The target is the nucleotide exchange factor GrpE from Desulfobulbales.

Target sequence: MASSTYKDIIDDKVAAWQKGLKKLEEQAAKASSDKKAQRRAKLDQLRSKIDNAVIQLHSLDEQEKVDNTMETKDKILQIFNSIDEDFPRYEEQTPYML

Starting nanobody, numbered sequentially along the chain: QVQLAESGGGLVQAGGSLRLSCAASGRTISFYILGWFRQAPGKERDFVAGISRSGGSTYYADSVKGRFTITRDNYKNTLYLQMDSLKPEDTAVYYCKGLLRPDDGSKQYDVWGQGTLVTVSS

Structure prediction before any mutation:
Amino acid sequence: MASSTYKDIIDDKVAAWQKGLKKLEEQAAKASSDKKAQRRAKLDQLRSKIDNAVIQLHSLDEQEKVDNTMETKDKILQIFNSIDEDFPRYEEQTPYML
Amino acid sequence: QVQLAESGGGLVQAGGSLRLSCAASGRTISFYILGWFRQAPGKERDFVAGISRSGGSTYYADSVKGRFTITRDNYKNTLYLQMDSLKPEDTAVYYCKGLLRPDDGSKQYDVWGQGTLVTVSS
Repeated sequence: MASSTYKDIIDDKVAAWQKGLKKLEEQAAKASSDKKAQRRAKLDQLRSKIDNAVIQLHSLDEQEKVDNTMETKDKILQIFNSIDEDFPRYEEQTPYML
Repeated sequence: QVQLAESGGGLVQAGGSLRLSCAASGRTISFYILGWFRQAPGKERDFVAGISRSGGSTYYADSVKGRFTITRDNYKNTLYLQMDSLKPEDTAVYYCKGLLRPDDGSKQYDVWGQGTLVTVSS
């Protein structure tokens, strides 16, 4: 088993998501009372999306043929991108000069 | 970390129903994403259904959607699979699986049960 298989890449991505989720949980716990409900709702949505993504990624990874098709690789990347967009988004809200 | 034990398998007629249980011990399942897999004779192990840590999100293989229902009871530390409208092609050994995905950077961990046999006769 090579350490650079799809399993290793999936595991690294999921670990990064879980750490990001933890940081968002800590921020939600510190939020002012007028923003707590909004932050918790977003957190709950993201947690559910991450769990669904992990289930789908794991269903693909359990097949011994994960590294055999470009279609499987494309599905994995689409799942990664769908979650990643939710994490870097507020960092990208820093204004680009205009 | 967690140990999983399936039960509830058996022989059932086509069109019948069966409920599988997966009892967990050693740790609470509340930290685990959970799923069911099955392996028919001579085939690879296939995904059946998965459920989020909170139970609010589920995902099903197309072959079982509308007929099977995955649920979890974190208080009883148990995962369930309700199987309705059973077909002979549902005959398989059914396994539960737990996925531990920690947020503190510690090692991710997968755990399997030992399996329970479901036989659907025509």

All structures and binding effects described here were computed, and none was measured.

The first step was R101L, in the binder's CDR3, where the arginine lay against target V14. The predicted strength of binding grew greatly, and the variant became the reference. Leucine kept the V14 contact and also packed against target Q18. Binder R53 and D103 gained hydrogen bonds to Q18, and D103 formed a salt bridge with target K22. A compact nonpolar side chain probably suited this patch of helix better than a long charged one and let its neighbors settle.

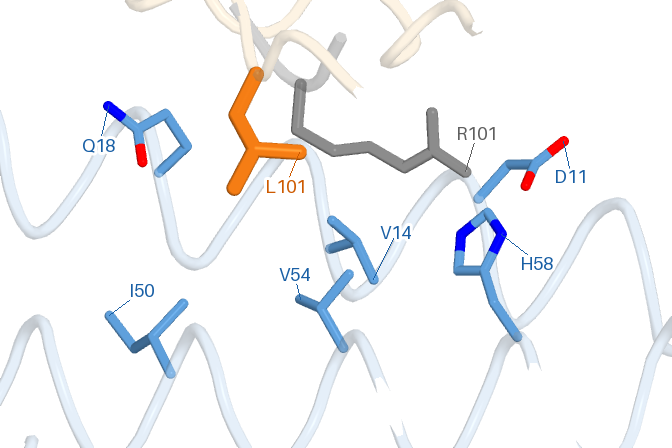
R101L near target V14, Q18 and V54, with the old side chain in gray, the new one in orange and target residues in blue. Each close-up shows one of several predicted models, with close polar atoms joined by dashes; the text counts only contacts that most of the models share.

Next came I51E/S57T/Y59H in CDR2. I51 had grazed target I55, S57 had hydrogen-bonded to target N52, and Y59 had rested on target I55 and Q56. For modelled binding, the combination was strongly detrimental. T57 lost the bond to N52, and although H59 made its own, it gave up Q56. These losses may have mattered, as may the new charge at binder position 51.

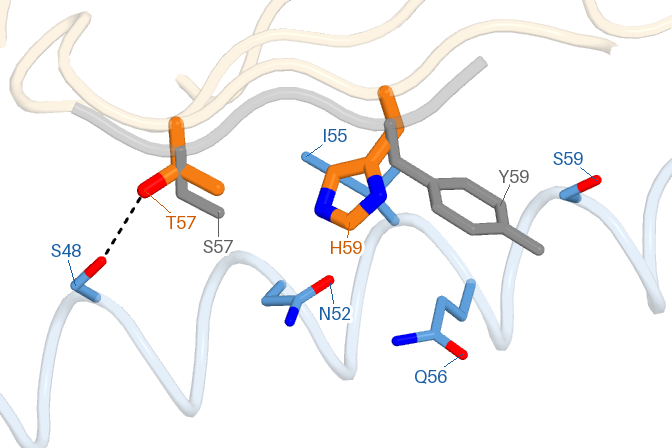
S57T and Y59H near target S48, N52, I55 and Q56.

In G50V/S52D/L99P, the glycine had only brushed target I55, while S52 lay against target D51 and L99 against target H58. The swaps were predicted to destabilize the complex severely, and no reliable binding arrangement emerged. An aspartate facing D51 would invite repulsion, though crowding by valine or backbone strain from proline could also have contributed.

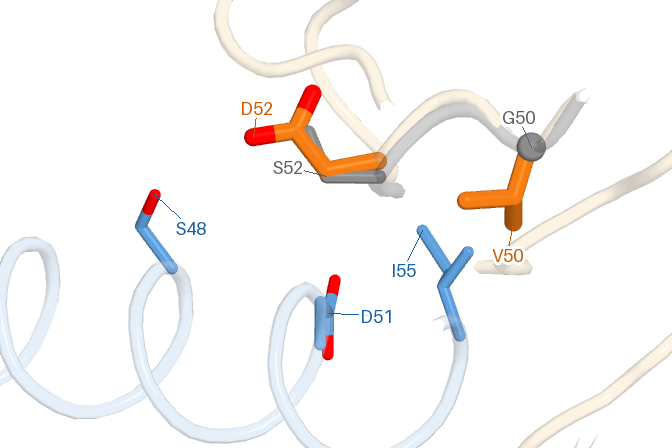
G50V and S52D near target S48, D51 and I55, with the variant overlaid on the reference's pose.

S57D/S106G/Q108V replaced the serine bonded to target N52, a serine skimming target A15, and a glutamine that hydrogen-bonded to target D11 and H58 and touched V14. In simulations, the variant bound far less favorably than the reference. D57 bonded to target S48 instead, and V108 made only packing contacts, with V14 and H58. Binder K97 lost its hydrogen bond to H58, and R53 and D103 lost theirs to target Q18. The added packing apparently could not make up for the disrupted polar network.

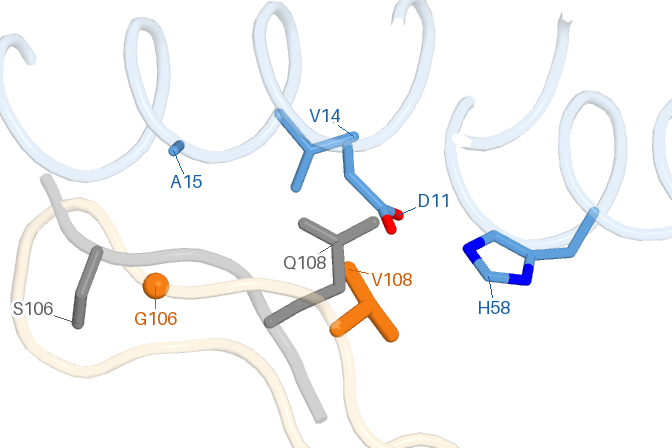
S106G and Q108V near target D11, V14, A15 and H58.

P102F altered a CDR3 proline that made only glancing contact with target Q18. The variant showed reduced predicted binding. The ring found nothing more to touch, and neighboring D103 lost its hydrogen bond to Q18. Proline may have served mainly to hold the loop in shape.

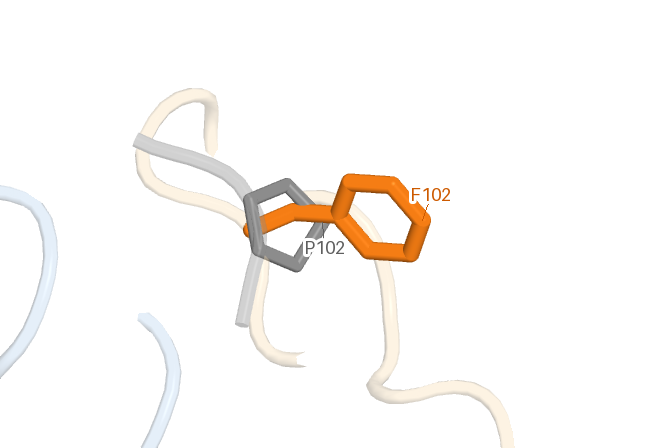
P102F, with no target residue close enough to be drawn.

The next step was T58D/Y59I/G105R. Binder Y59 had covered target I55 and Q56, whereas T58 was marginal to target N52 and G105 to target A15 and K19. The modelled variant was seemingly a weaker binder. I59 kept the tyrosine's partners and added N52, but neither new charged residue found a steady contact. Binder P102 gained a backbone hydrogen bond to target Q18, while R53 and D103 lost their bonds to it and D103 stopped packing on target K22. The cost may therefore have come from a shift in CDR3.

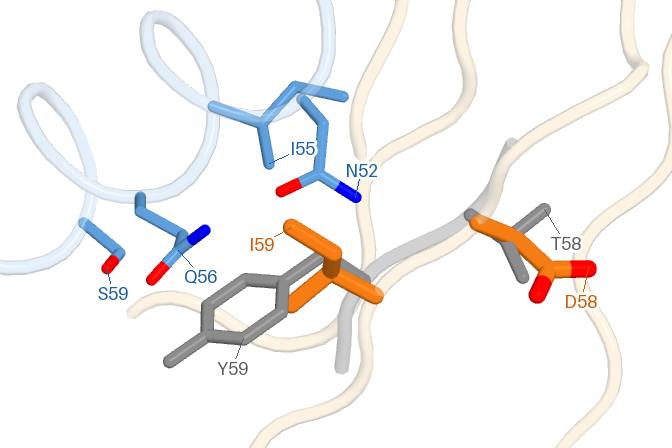
T58D and Y59I near target N52, I55, Q56 and S59.

S57N changed only the serine that hydrogen-bonded to target N52. The computed strength of binding shrank. Asparagine, though also able to form hydrogen bonds, merely grazed target S48, and binder D103 again lost its bond to target Q18. Since threonine and aspartate had also missed N52, the bond seemed to depend on serine's small size and exact geometry.

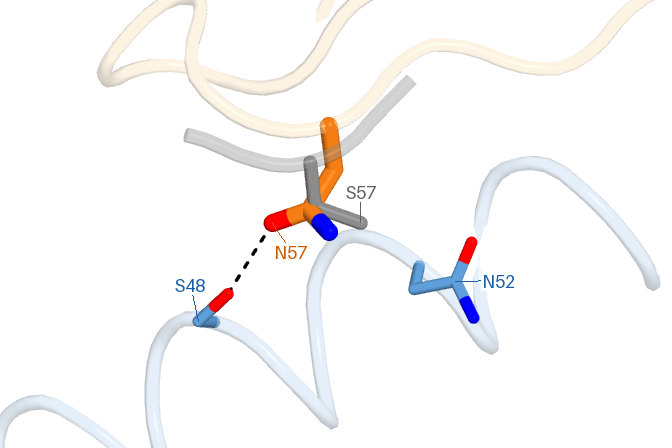
S57N near target S48 and N52.

S57R/Y59R/D103E replaced the binder residues engaging target N52, I55 and Q56, along with the aspartate that held target Q18 and K22. As far as predicted binding went, it was highly detrimental, and the model could not place the binder with confidence. Adjacent arginines may have been a poor match for an uncharged patch, and the longer glutamate cannot be judged separately.

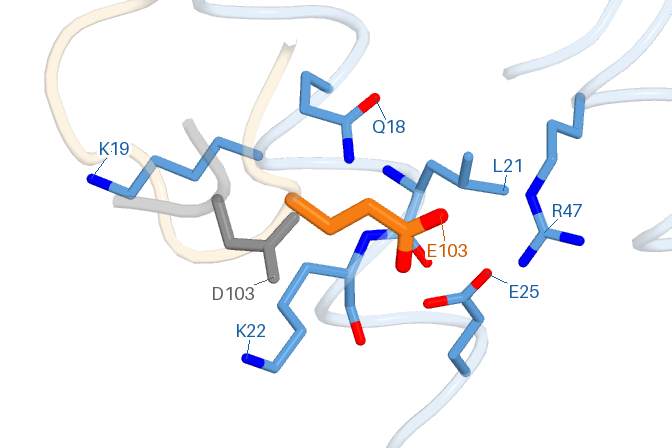
D103E near target Q18, K22 and E25, with the variant overlaid on the reference's pose.

In I33H/S57Y/D104N, the CDR1 isoleucine had nestled against target D51, V54 and I55, S57 had bonded to target N52, and D104 had barely reached target K19. The computed outcome was a greatly destabilized complex with no dependable pose. A polar ring on the hydrophobic patch and a bulky one in place of serine were both plausible causes.

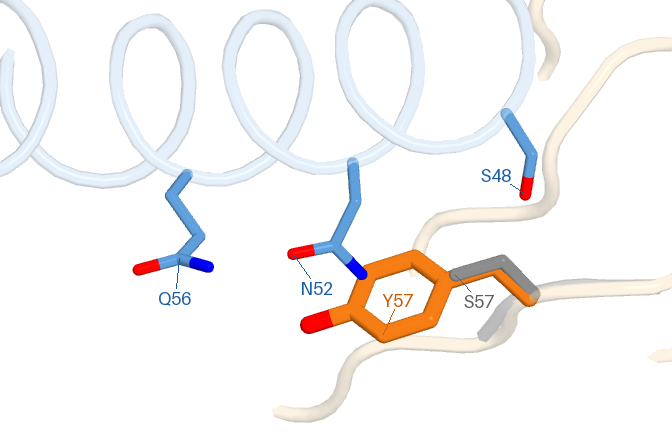
S57Y near target S48, N52 and Q56, with the variant overlaid on the reference's pose.

K107R exchanged a CDR3 lysine that formed a salt bridge with target D8 and leaned on D11. In simulations, the variant bound about as favorably as the reference, and the swap was not kept. Arginine preserved those contacts and added a salt bridge to target D12. Such a pair, probably exposed to water, may repay little more than the cost of desolvating its charges.

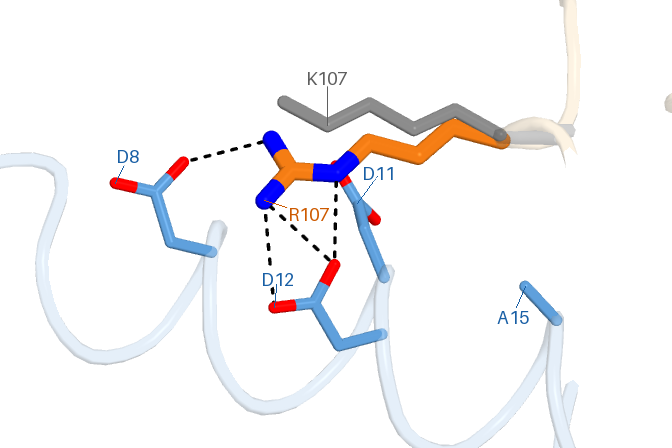
K107R near target D8, D11 and D12.

R53T removed a CDR2 arginine that formed a salt bridge and a backbone hydrogen bond with target D51, bonded to target Q18 and lay against target R47 despite their like charges. The variant showed sharply reduced binding in the model. Threonine still hydrogen-bonded to D51, but the salt bridge and the link to Q18 disappeared. Binder D103 also lost its bonds to Q18 and K22. Arginine's charge and reach evidently helped to tie the two target helices to the binder.

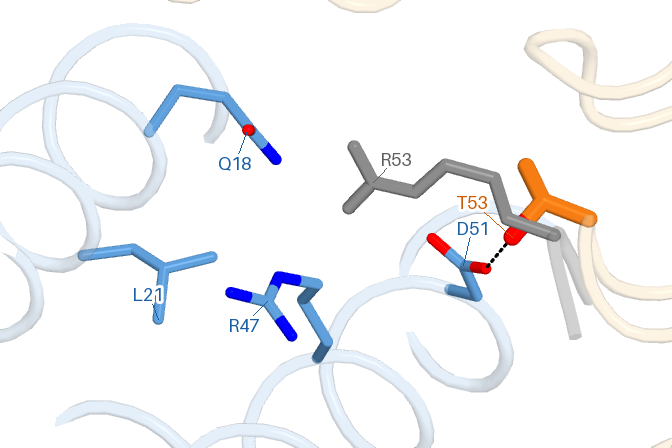
R53T near target Q18, R47 and D51.

I33E/S57G/G105R changed the isoleucine on target D51, V54 and I55, the serine bonded to target N52, and the glycine beside target A15 and K19. The modelled variant appeared to be a much weaker binder. It adopted a different pose, with E33 against target Y96 and G57 lacking a stable partner. Burying a carboxylate on nonpolar residues beside acidic D51 would be costly, which may explain the move, although I33E was not tested alone.

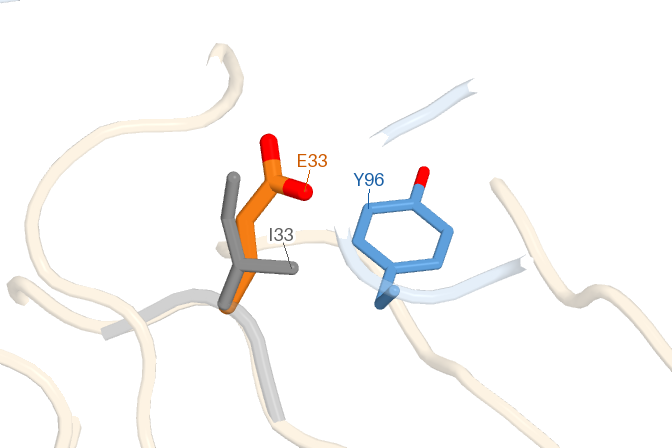
I33E near target Y96, with the reference overlaid on the variant's pose.

In S52L/T58N/Q108Y, S52 had sat against target D51, T58 had skirted target N52, and Q108 had engaged target D11, V14 and H58. The predicted strength of binding fell steeply, leaving no trustworthy pose. Leucine or tyrosine may have been too large for its site, but there were no contacts to show which.

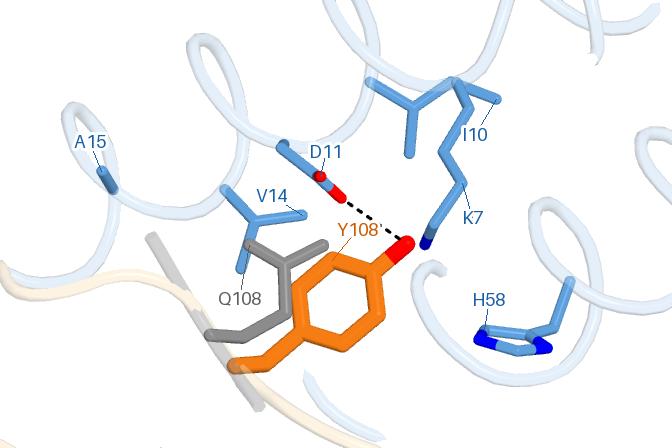
Q108Y near target D11, V14 and H58.

D103Q neutralized the CDR3 aspartate that hydrogen-bonded to target Q18 and paired with target K22. For computed binding, the swap was detrimental. Glutamine bonded to target E25 instead, and binder R53 lost its hold on Q18. The neutral hydrogen bond was probably a poor substitute for a short acid placed between Q18 and K22.

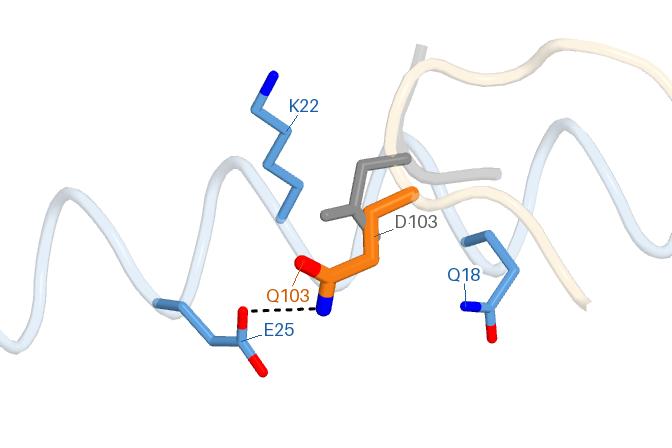
D103Q near target Q18, K22 and E25.

G56D/L99I/Q108P replaced a CDR2 glycine with no lasting target contact, the leucine on target H58, and the glutamine bonded to target D11 and H58. The swaps were predicted to stabilize the complex, and this variant became the reference. D56 hydrogen-bonded to target S48, and I99 packed against target V54 as well as H58. P108 gave up the glutamine's hydrogen bonds but stayed against D11 and V14, so those bonds were dispensable in this setting. The new polar contact, broader packing and a stiffer loop could each have helped, and none was isolated.

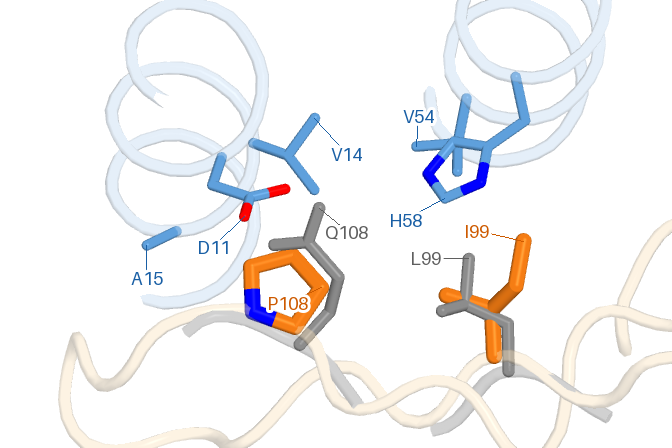
L99I and Q108P near target D11, V14, V54 and H58.

D56E/G105D/D110G altered the new aspartate bonded to target S48, the glycine near target A15 and K19, and a CDR3 aspartate paired with target K7. In simulations, the variant bound much less favorably than the reference. D105 gained a salt bridge to K19, but G110 lost the one to K7. E56 lost S48 and came close to the like charge of target D44, while binder Y59 slipped off target I55. Together, these losses probably outweighed the new pairing.

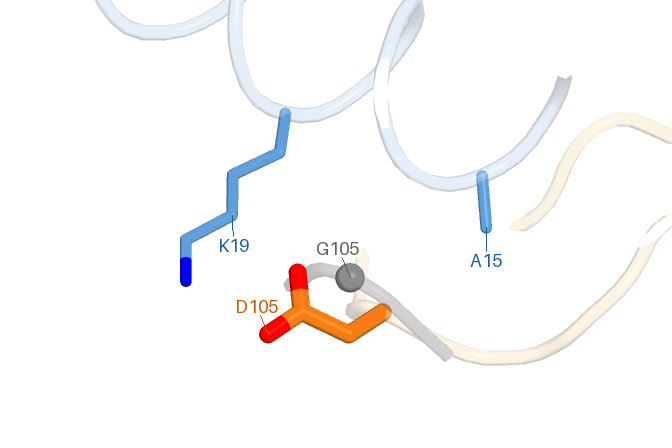
G105D near target A15 and K19.

The best design was G56D/L99I/R101L/Q108P, predicted to bind far better than the starting nanobody and modelled with a confident interface.

Final sequence: QVQLAESGGGLVQAGGSLRLSCAASGRTISFYILGWFRQAPGKERDFVAGISRSGDSTYYADSVKGRFTITRDNYKNTLYLQMDSLKPEDTAVYYCKGILLPDDGSKPYDVWGQGTLVTVSS

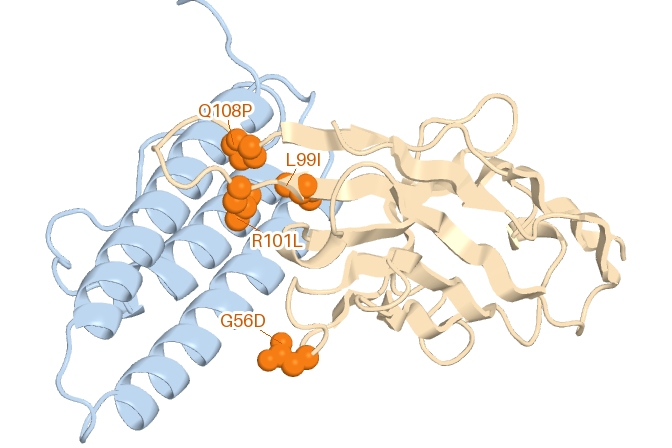
The final complex, with the target in pale blue, the binder in pale orange and the side chains that differ from the start as orange spheres.

The predictions favor a binder that covers the target's V14, V54, I55 and H58 with nonpolar side chains and anchors itself through well-placed polar ones. Binder I33, F47, Y59, I99, L101 and P108 supplied the packing. Single swaps gave the clearest support to leucine at binder position 101, arginine at 53 for target D51 and Q18, aspartate at 103 for target Q18 and K22, serine at 57 for target N52, and proline at 102. Aspartates at 56 and 110, meeting target S48 and K7, had support only from combined swaps, and either lysine or arginine served at 107.

The predictions argue against replacing serine at 57 or shortening and neutralizing the side chain at 53. Less certainly, they disfavor polar or charged residues at 33 and larger or acidic ones at 52. Extra salt bridges at the rim brought no evident gain, and many designs predicted to be weaker had lost hydrogen bonds to target Q18, so that network appears worth preserving.